Designing a minibinder against an RlpA family protein

The target is a septal ring lytic transglycosylase RlpA family protein from Nibrella, possibly a single domain of it.

Target sequence: MIFHNRLGKQSGTLSGRNLILGLCCMVYLAACNATTSSDTQKVLETQNGMATYYSKWFQGKETANGENFDNRDPTAAHRTYPLGTVVRVTNLEEGGKSVVVRINDRGPYGENWEEGTIIDLSQAAAKQLGMMKDGQVDVKVEVLTWGDNQRVDEPK

Starting binder: MKVEDLTEDELWELFNEKPEEFAKLVKESGKSLEEMVSILKEKGLYKRKPSQVDDFLKEELGEK

Here is the predicted structure of the unmutated complex.
């Protein structure tokens, strides 16, 4: 019967894909097989809130750590984390998409902060989270490495 | 066209993706900083990115 032959193939393929996919997720968190992921997977702090992303207006403007903002870089603004802090941001509205970014700027400020927005992402980071259409999504922010508030002192 | 004639979604896309066009539109409107803040709050642009919109308006219309 054509029906059960196709089902069997599909089931076998899905089983293999699911196993590999689960392993990849675990590897990213625990042991990405590669040795590096497990060394950096300790979560030092977790904060839940909302994320938005930068307008292209900010391209080339100086960030709080002295860099020129580039929407293509995996960076973000946070009010209080030390500059240089590396965080993983997970989109809580879309199947666990996540991105790792470095805090190089300050914000968000004002009423947006009071309404729970905790992080502004570069557009590259926001695209990786799948949030460009929504513009603002609930996220989990997990600190992987604390920064040291160093500014870029090079005139480049 | 005028800022008042744009929908929230049009303003959102314009600010995020075509900020130079938006800046030109805002500057040519002849409105004060305070007037433009009021218009953009009414349109809903401030709800998502109030600090970014504030920085933008202060630079394009505002004072030092």
């Amino acid at each position: 019967m054509i029906f059960h032959n196709r089902l069997g193939k599909q089931s076998g393929t899905l089983s293999g894909r699911n196993l590999i996919l689960g392993l990849c997720c675990m590897v990213y968190l625990a042991a990405c097989n590669a040795t590096t992921s497990s060394d950096t997977q300790k979560v030092l702090e977790t904060q839940n809130g909302m994320a938005t992303y930068y307008s292209k207006w900010f391209q080339g403007k100086e960030t709080a750590n002295g860099e020129n903002f580039d929407n293509r870089d995996p960076t973000a603004a946070h009010r209080t984390y030390p500059l240089g802090t590396v965080v993983r941001v997970t989109n809580l509205e879309e199947g666990g998409k996540s991105v790792v970014v470095r805090i190089n700027d300050r914000g968000p400020y004002g009423e947006n902060w009071e309404e729970g927005t905790i992080i502004d992402l570069s557009q590259a980071a926001a695209k990786q989270l799948g949030m460009m259409k929504d513009g603002q999504v609930d996220v989990k922010v997990e600190v992987l490495t604390w920064g040291d508030n160093q500014r870029v002192d090079e005139p480049k | 066209m005028k800022v008042e004639d744009l929908t929230e979604d049009e303003l959102w896309e314009l600010f995020n993706e075509k900020p130079e066009e938006f800046a030109k539109l805002v500057k040519e409107s002849g409105k004060s900083l305070e007037e433009m803040v009021s218009i953009l709050k009414e349109k809903g642009l401030y709800k998502r990115k109030p600090s970014q919109v504030d920085d933008f308006l202060k630079e394009e219309l505002g004072e030092k």

All structures and binding effects described here are computed predictions, not laboratory measurements.

1. What does R48I, in binder helix 4, do to the starting design? Result: It is predicted to be helpful, and this variant becomes the reference. The arginine only grazes target T52, N112, D134 and Q136, whereas isoleucine packs against T52 and Q136. A compact, branched side chain probably settles here more readily than a long, flexible one.

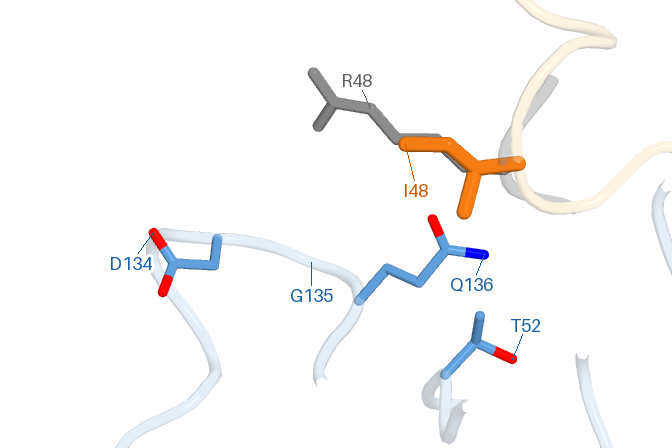
R48I beside target T52, D134, G135 and Q136, with the old side chain gray, the new one orange and target residues blue. Dashes in these pictures mark polar contacts in a single prediction; the description keeps to bonds found in a majority of the models.

2. How does I48V/F56I/E59K, all in helix 4, compare? Result: It scores far below the reference, with no reliable placement on the target. In the reference, I48 rests on target T52 and Q136, F56 and E59 rest on target W57, and E59 pairs with target K61. Smaller side chains and a reversed charge could each contribute.

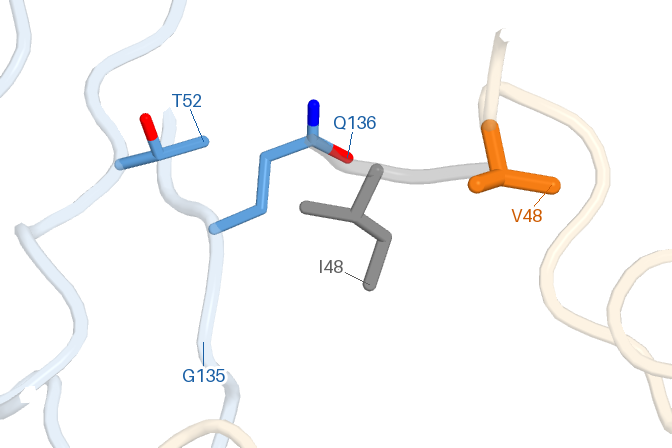
I48V overlaid on the earlier pose, near target T52, G135 and Q136.

3. What happens with N16F in helix 1? Result: The variant is a much poorer predicted binder, and its position is uncertain. Binder N16 packs on and hydrogen-bonds to target Y53, while its backbone bonds to target K56 and Q123. This site seems to need the size and polarity of asparagine's amide, which a phenyl ring cannot reproduce.

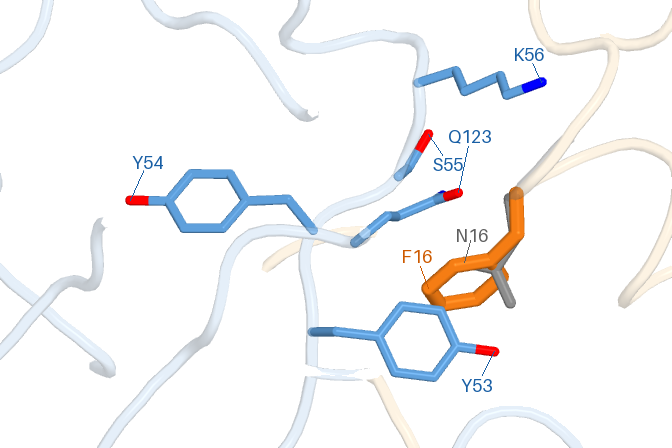
N16F with target Y53, S55, K56 and Q123.

4. And P19I, in helix 2? Result: The substitution is predicted to be very harmful, leaving no dependable pose. Binder P19 lies against target K56 and W57. Isoleucine is also nonpolar, so the likely loss is proline's compact shape or its restraint on the backbone.

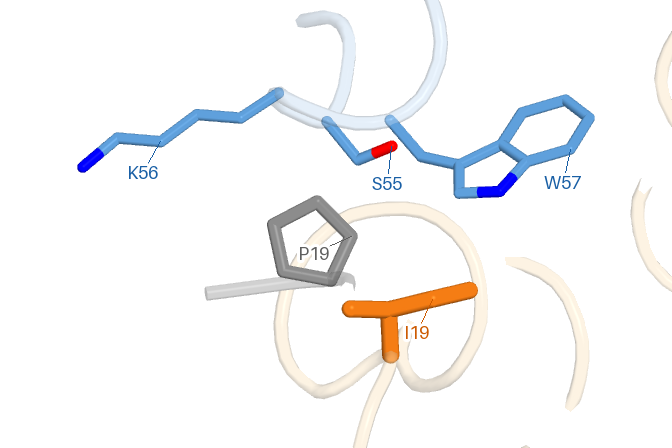
P19I next to target S55, K56 and W57.

5. What comes of F15E/E17D/Q52R, across helices 1 and 4? Result: It scores far below the reference, and no convincing complex forms. Binder F15 normally packs on target S55, and E17 makes a salt bridge with target K56. Binder Q52 hydrogen-bonds to target D120 and the backbone of Y53 and S55, and rests on F58. With all three changed, the cause cannot be singled out.

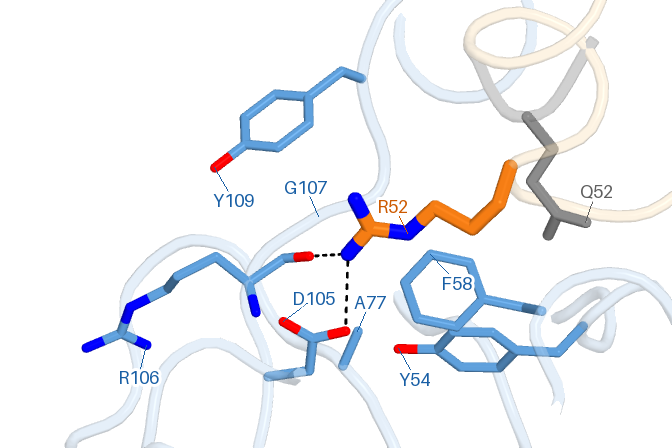
Q52R among target Y54, F58, D105, R106 and Y109.

6. How does N16L/P19I/K47Y, spanning helices 1, 2 and 4, fare? Result: This is a far poorer predicted binder, without a trustworthy pose. Leucine cannot make the side-chain hydrogen bond from binder N16 to target Y53, and P19I is already costly alone. Binder K47 only brushes target W113, and the tyrosine's own effect is unknown.

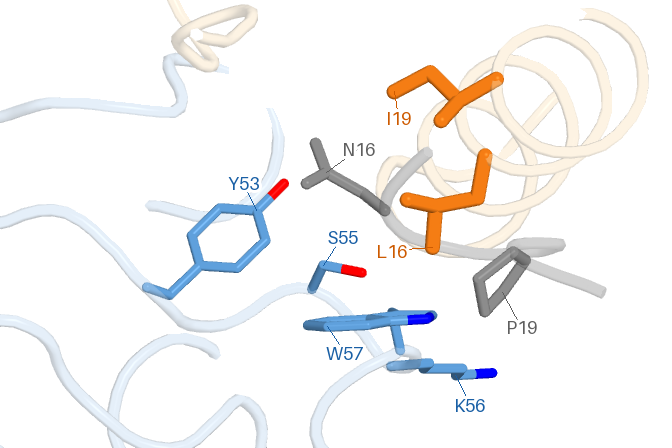
N16L and P19I overlaid on the earlier pose, near target Y53, S55, K56 and W57.

7. What about P19K/F56V/E59M, in helices 2 and 4? Result: The combination is predicted to be severely harmful, and its docking is unresolved. All three original residues pack against target W57. Beyond disturbing that cluster, the variant brings a positive charge near target K56 and removes the acidic partner of target K61, any of which may matter.

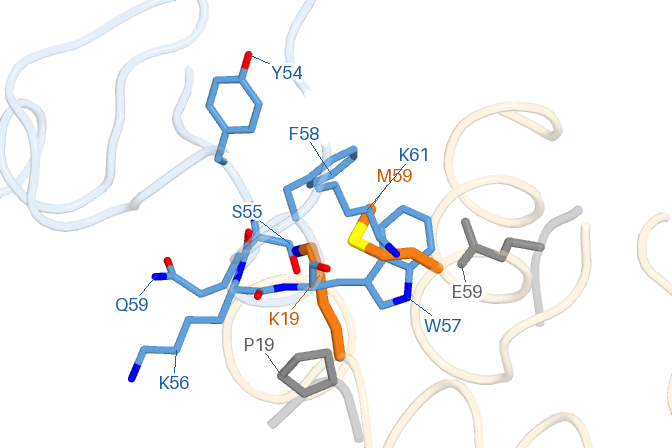
P19K and E59M overlaid on the earlier pose, near target K56, W57, F58 and K61.

8. What does E17R do in helix 1? Result: It scores far below the reference and cannot be placed with confidence. Binder E17 forms a salt bridge with target K56. Arginine puts a longer, positive side chain beside that lysine, plausibly turning attraction into repulsion.

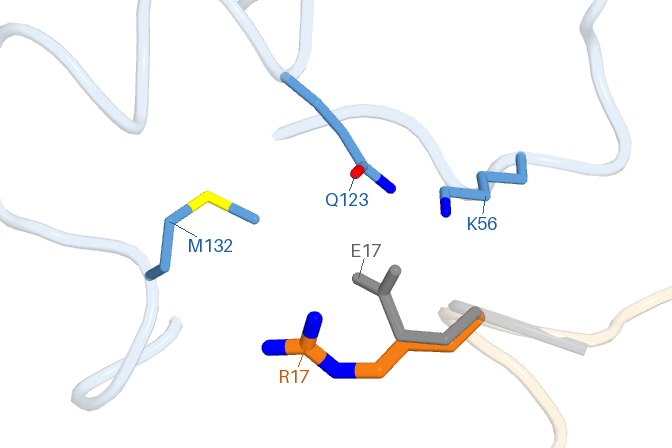
E17R overlaid on the earlier pose, near target K56, Q123 and M132.

9. Where does I48L/F56L/E60R, in helix 4, stand? Result: It is a much poorer predicted binder, with no settled orientation. The leucines reshape the surfaces that meet target T52 and Q136 (binder position 48) and target W57 (position 56). Arginine replaces binder E60, which hydrogen-bonds to W57. Their separate effects remain unknown.

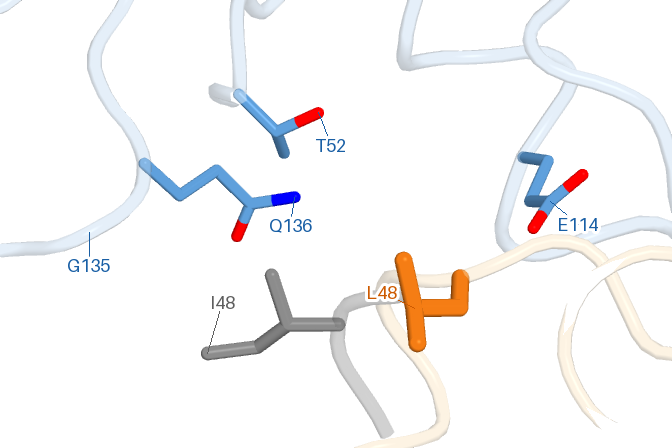
I48L overlaid on the earlier pose, near target T52, E114 and Q136.

10. What follows from N16S, in helix 1? Result: It is predicted to be strongly harmful. Serine keeps the backbone bonds to target K56 and Q123 but loses both the packing and the hydrogen bond with Y53. Contacts shift elsewhere too: binder W12 gains target Y53, while binder I48 loses target Q136. Together with N16F, this suggests that asparagine's particular fit matters, beyond polarity alone.

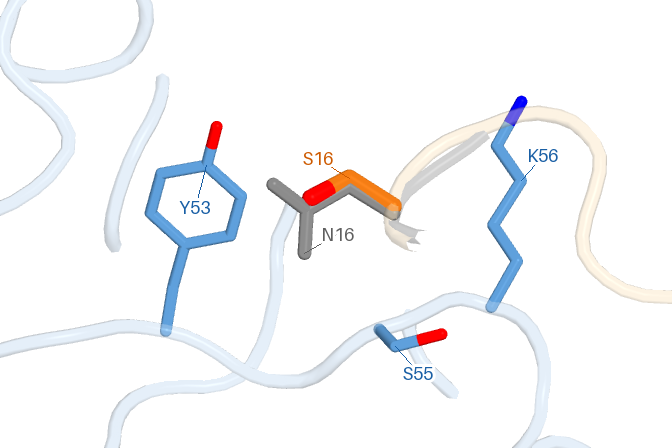
N16S beside target Y53, S55 and K56.

11. How does E17D/K47R/E60V, in helices 1 and 4, turn out? Result: It is predicted to be harmless, scoring about level with the reference, which is retained. Binder D17 loses the salt bridge to target K56, R47 skims target E115, and V60 packs on target W57 instead of hydrogen-bonding to it. New packing by binder W12 and A23 may offset the losses. The salt bridge thus looks dispensable here, so E17R may suffer more from what it adds than from what it removes.

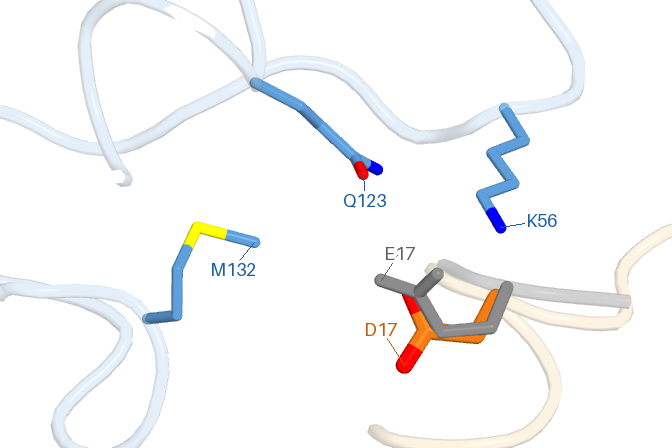
E17D with target K56, Q123 and M132.

12. What is the effect of E20D/P50A/S51D, in helices 2 and 4? Result: The variant scores above the reference and replaces it. Binder position 20 makes no lasting contact either way. Binder A50 gives up proline's packing on target E114 and gains a backbone hydrogen bond to target N112. Binder D51 keeps serine's bond to the target Y109 backbone, but loses those to E114 and sits near the like-charged D120. A better fit along this target loop is possible, though no single substitution can be credited.

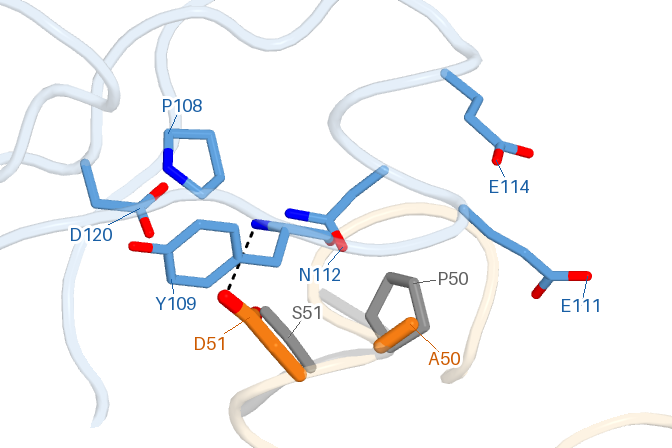
S51D and P50A with target P108, Y109, N112, E114 and D120.

13. What does Q52M do in helix 4? Result: It is a poorer predicted binder than the reference. Methionine packs against target Y54, F58 and D120, but lacks glutamine's hydrogen bonds to the backbone of Y53 and S55. Extra packing apparently does not repay the loss of those polar partners.

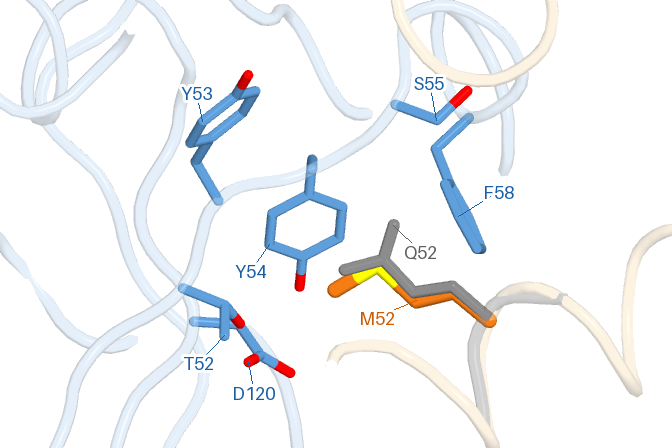
Q52M near target Y53, Y54, S55, F58 and D120, with the old binder overlaid on the new pose.

14. How about W12R, in helix 1? Result: It is predicted to be helpful, giving a new reference. Binder W12 has no persistent target contact in the preceding reference, and arginine only grazes target D134. Meanwhile, binder K49 trades packing on target T52 for a hydrogen bond, and binder A50 gains packing on target N112. Attraction to D134 may help, but such light contact does not clearly explain the gain.

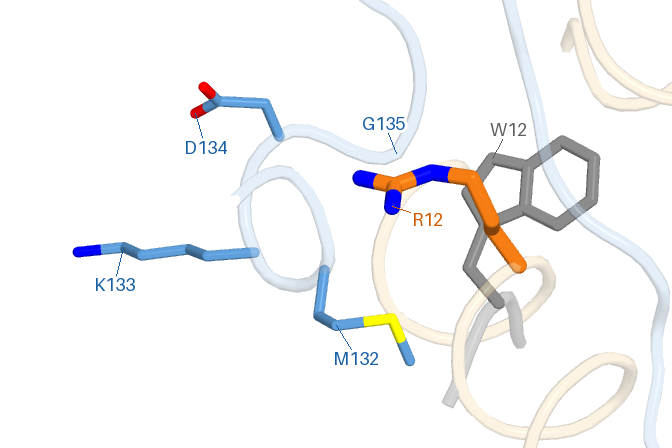
W12R near target M132, K133, D134 and G135.

15. What happens with K49I/Q52N/E60D in helix 4? Result: It scores far below the reference, and no credible pose emerges. Isoleucine cannot supply binder K49's hydrogen bonds to target T52 and the Y53 backbone. The other substitutions shorten side chains that reach the target Y53 and S55 backbone (binder Q52) and W57 (binder E60). Lost hydrogen bonds are a plausible shared cause.

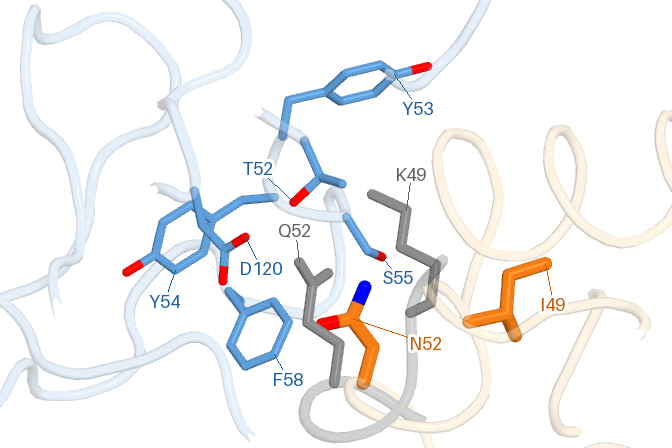
Q52N and K49I with target T52, Y53, S55 and F58.

16. How does F15S/Y46D/D51L, in helices 1 and 4, compare? Result: It is predicted to be very harmful, with its placement in doubt. Serine removes the binder ring that rests on target S55, and aspartate adds negative charge where binder Y46 brushes target E111 and N112. Leucine cannot reproduce binder D51's hydrogen bonds to target N112 and the Y109 backbone. Any of these could be responsible.

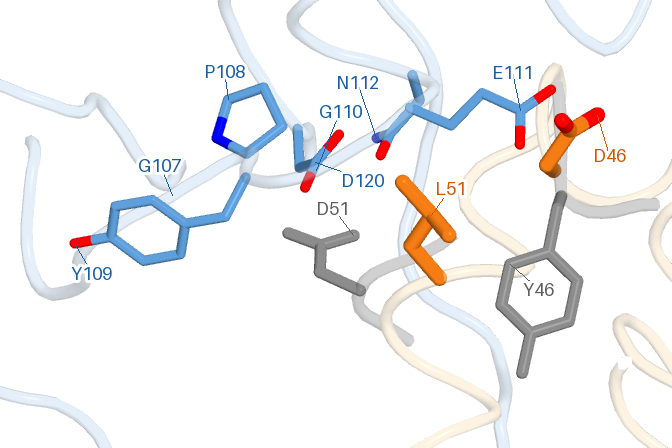
D51L and Y46D overlaid on the earlier pose, near target P108, Y109, E111, N112 and D120.

The best design is variant 14, carrying W12R/E20D/R48I/P50A/S51D. It is a far better predicted binder than the starting design, and its interface is modelled with confidence.

Final binder: MKVEDLTEDELRELFNEKPDEFAKLVKESGKSLEEMVSILKEKGLYKIKADQVDDFLKEELGEK

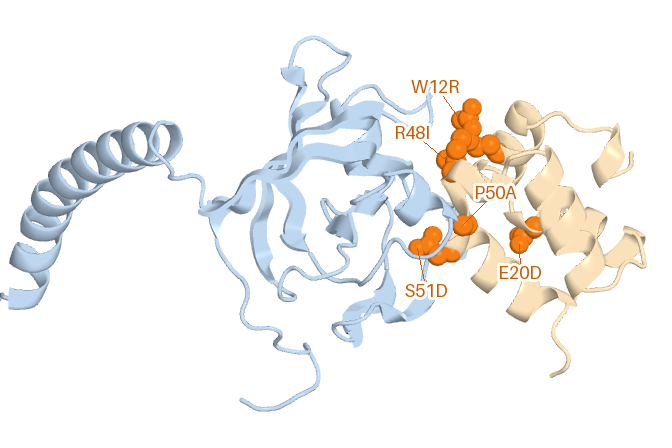
The final complex, with the target pale blue, the binder pale orange and side chains that differ from the start as orange spheres.

What does this target want from a binder? The predictions favor a close polar fit along target residues 52 to 56, with packing around target W57. Single substitutions support asparagine at binder position 16 against Y53, glutamine at 52 for the target backbone, proline at 19 against K56 and W57, and isoleucine at 48 against T52 and Q136. They also favor arginine over tryptophan at 12, and glutamate over arginine at 17, beside K56.

Other preferences rest on combined substitutions and are less certain: binder F15 on target S55, K49 bonding to T52 and Y53, F56 and E59 around W57 with E59 pairing with K61, and A50 and D51 along the target loop from P108 to N112. The predictions argue against a positive charge beside target K56, replacing binder N16 or P19, and trading the hydrogen bonds of binder Q52 for nonpolar contact.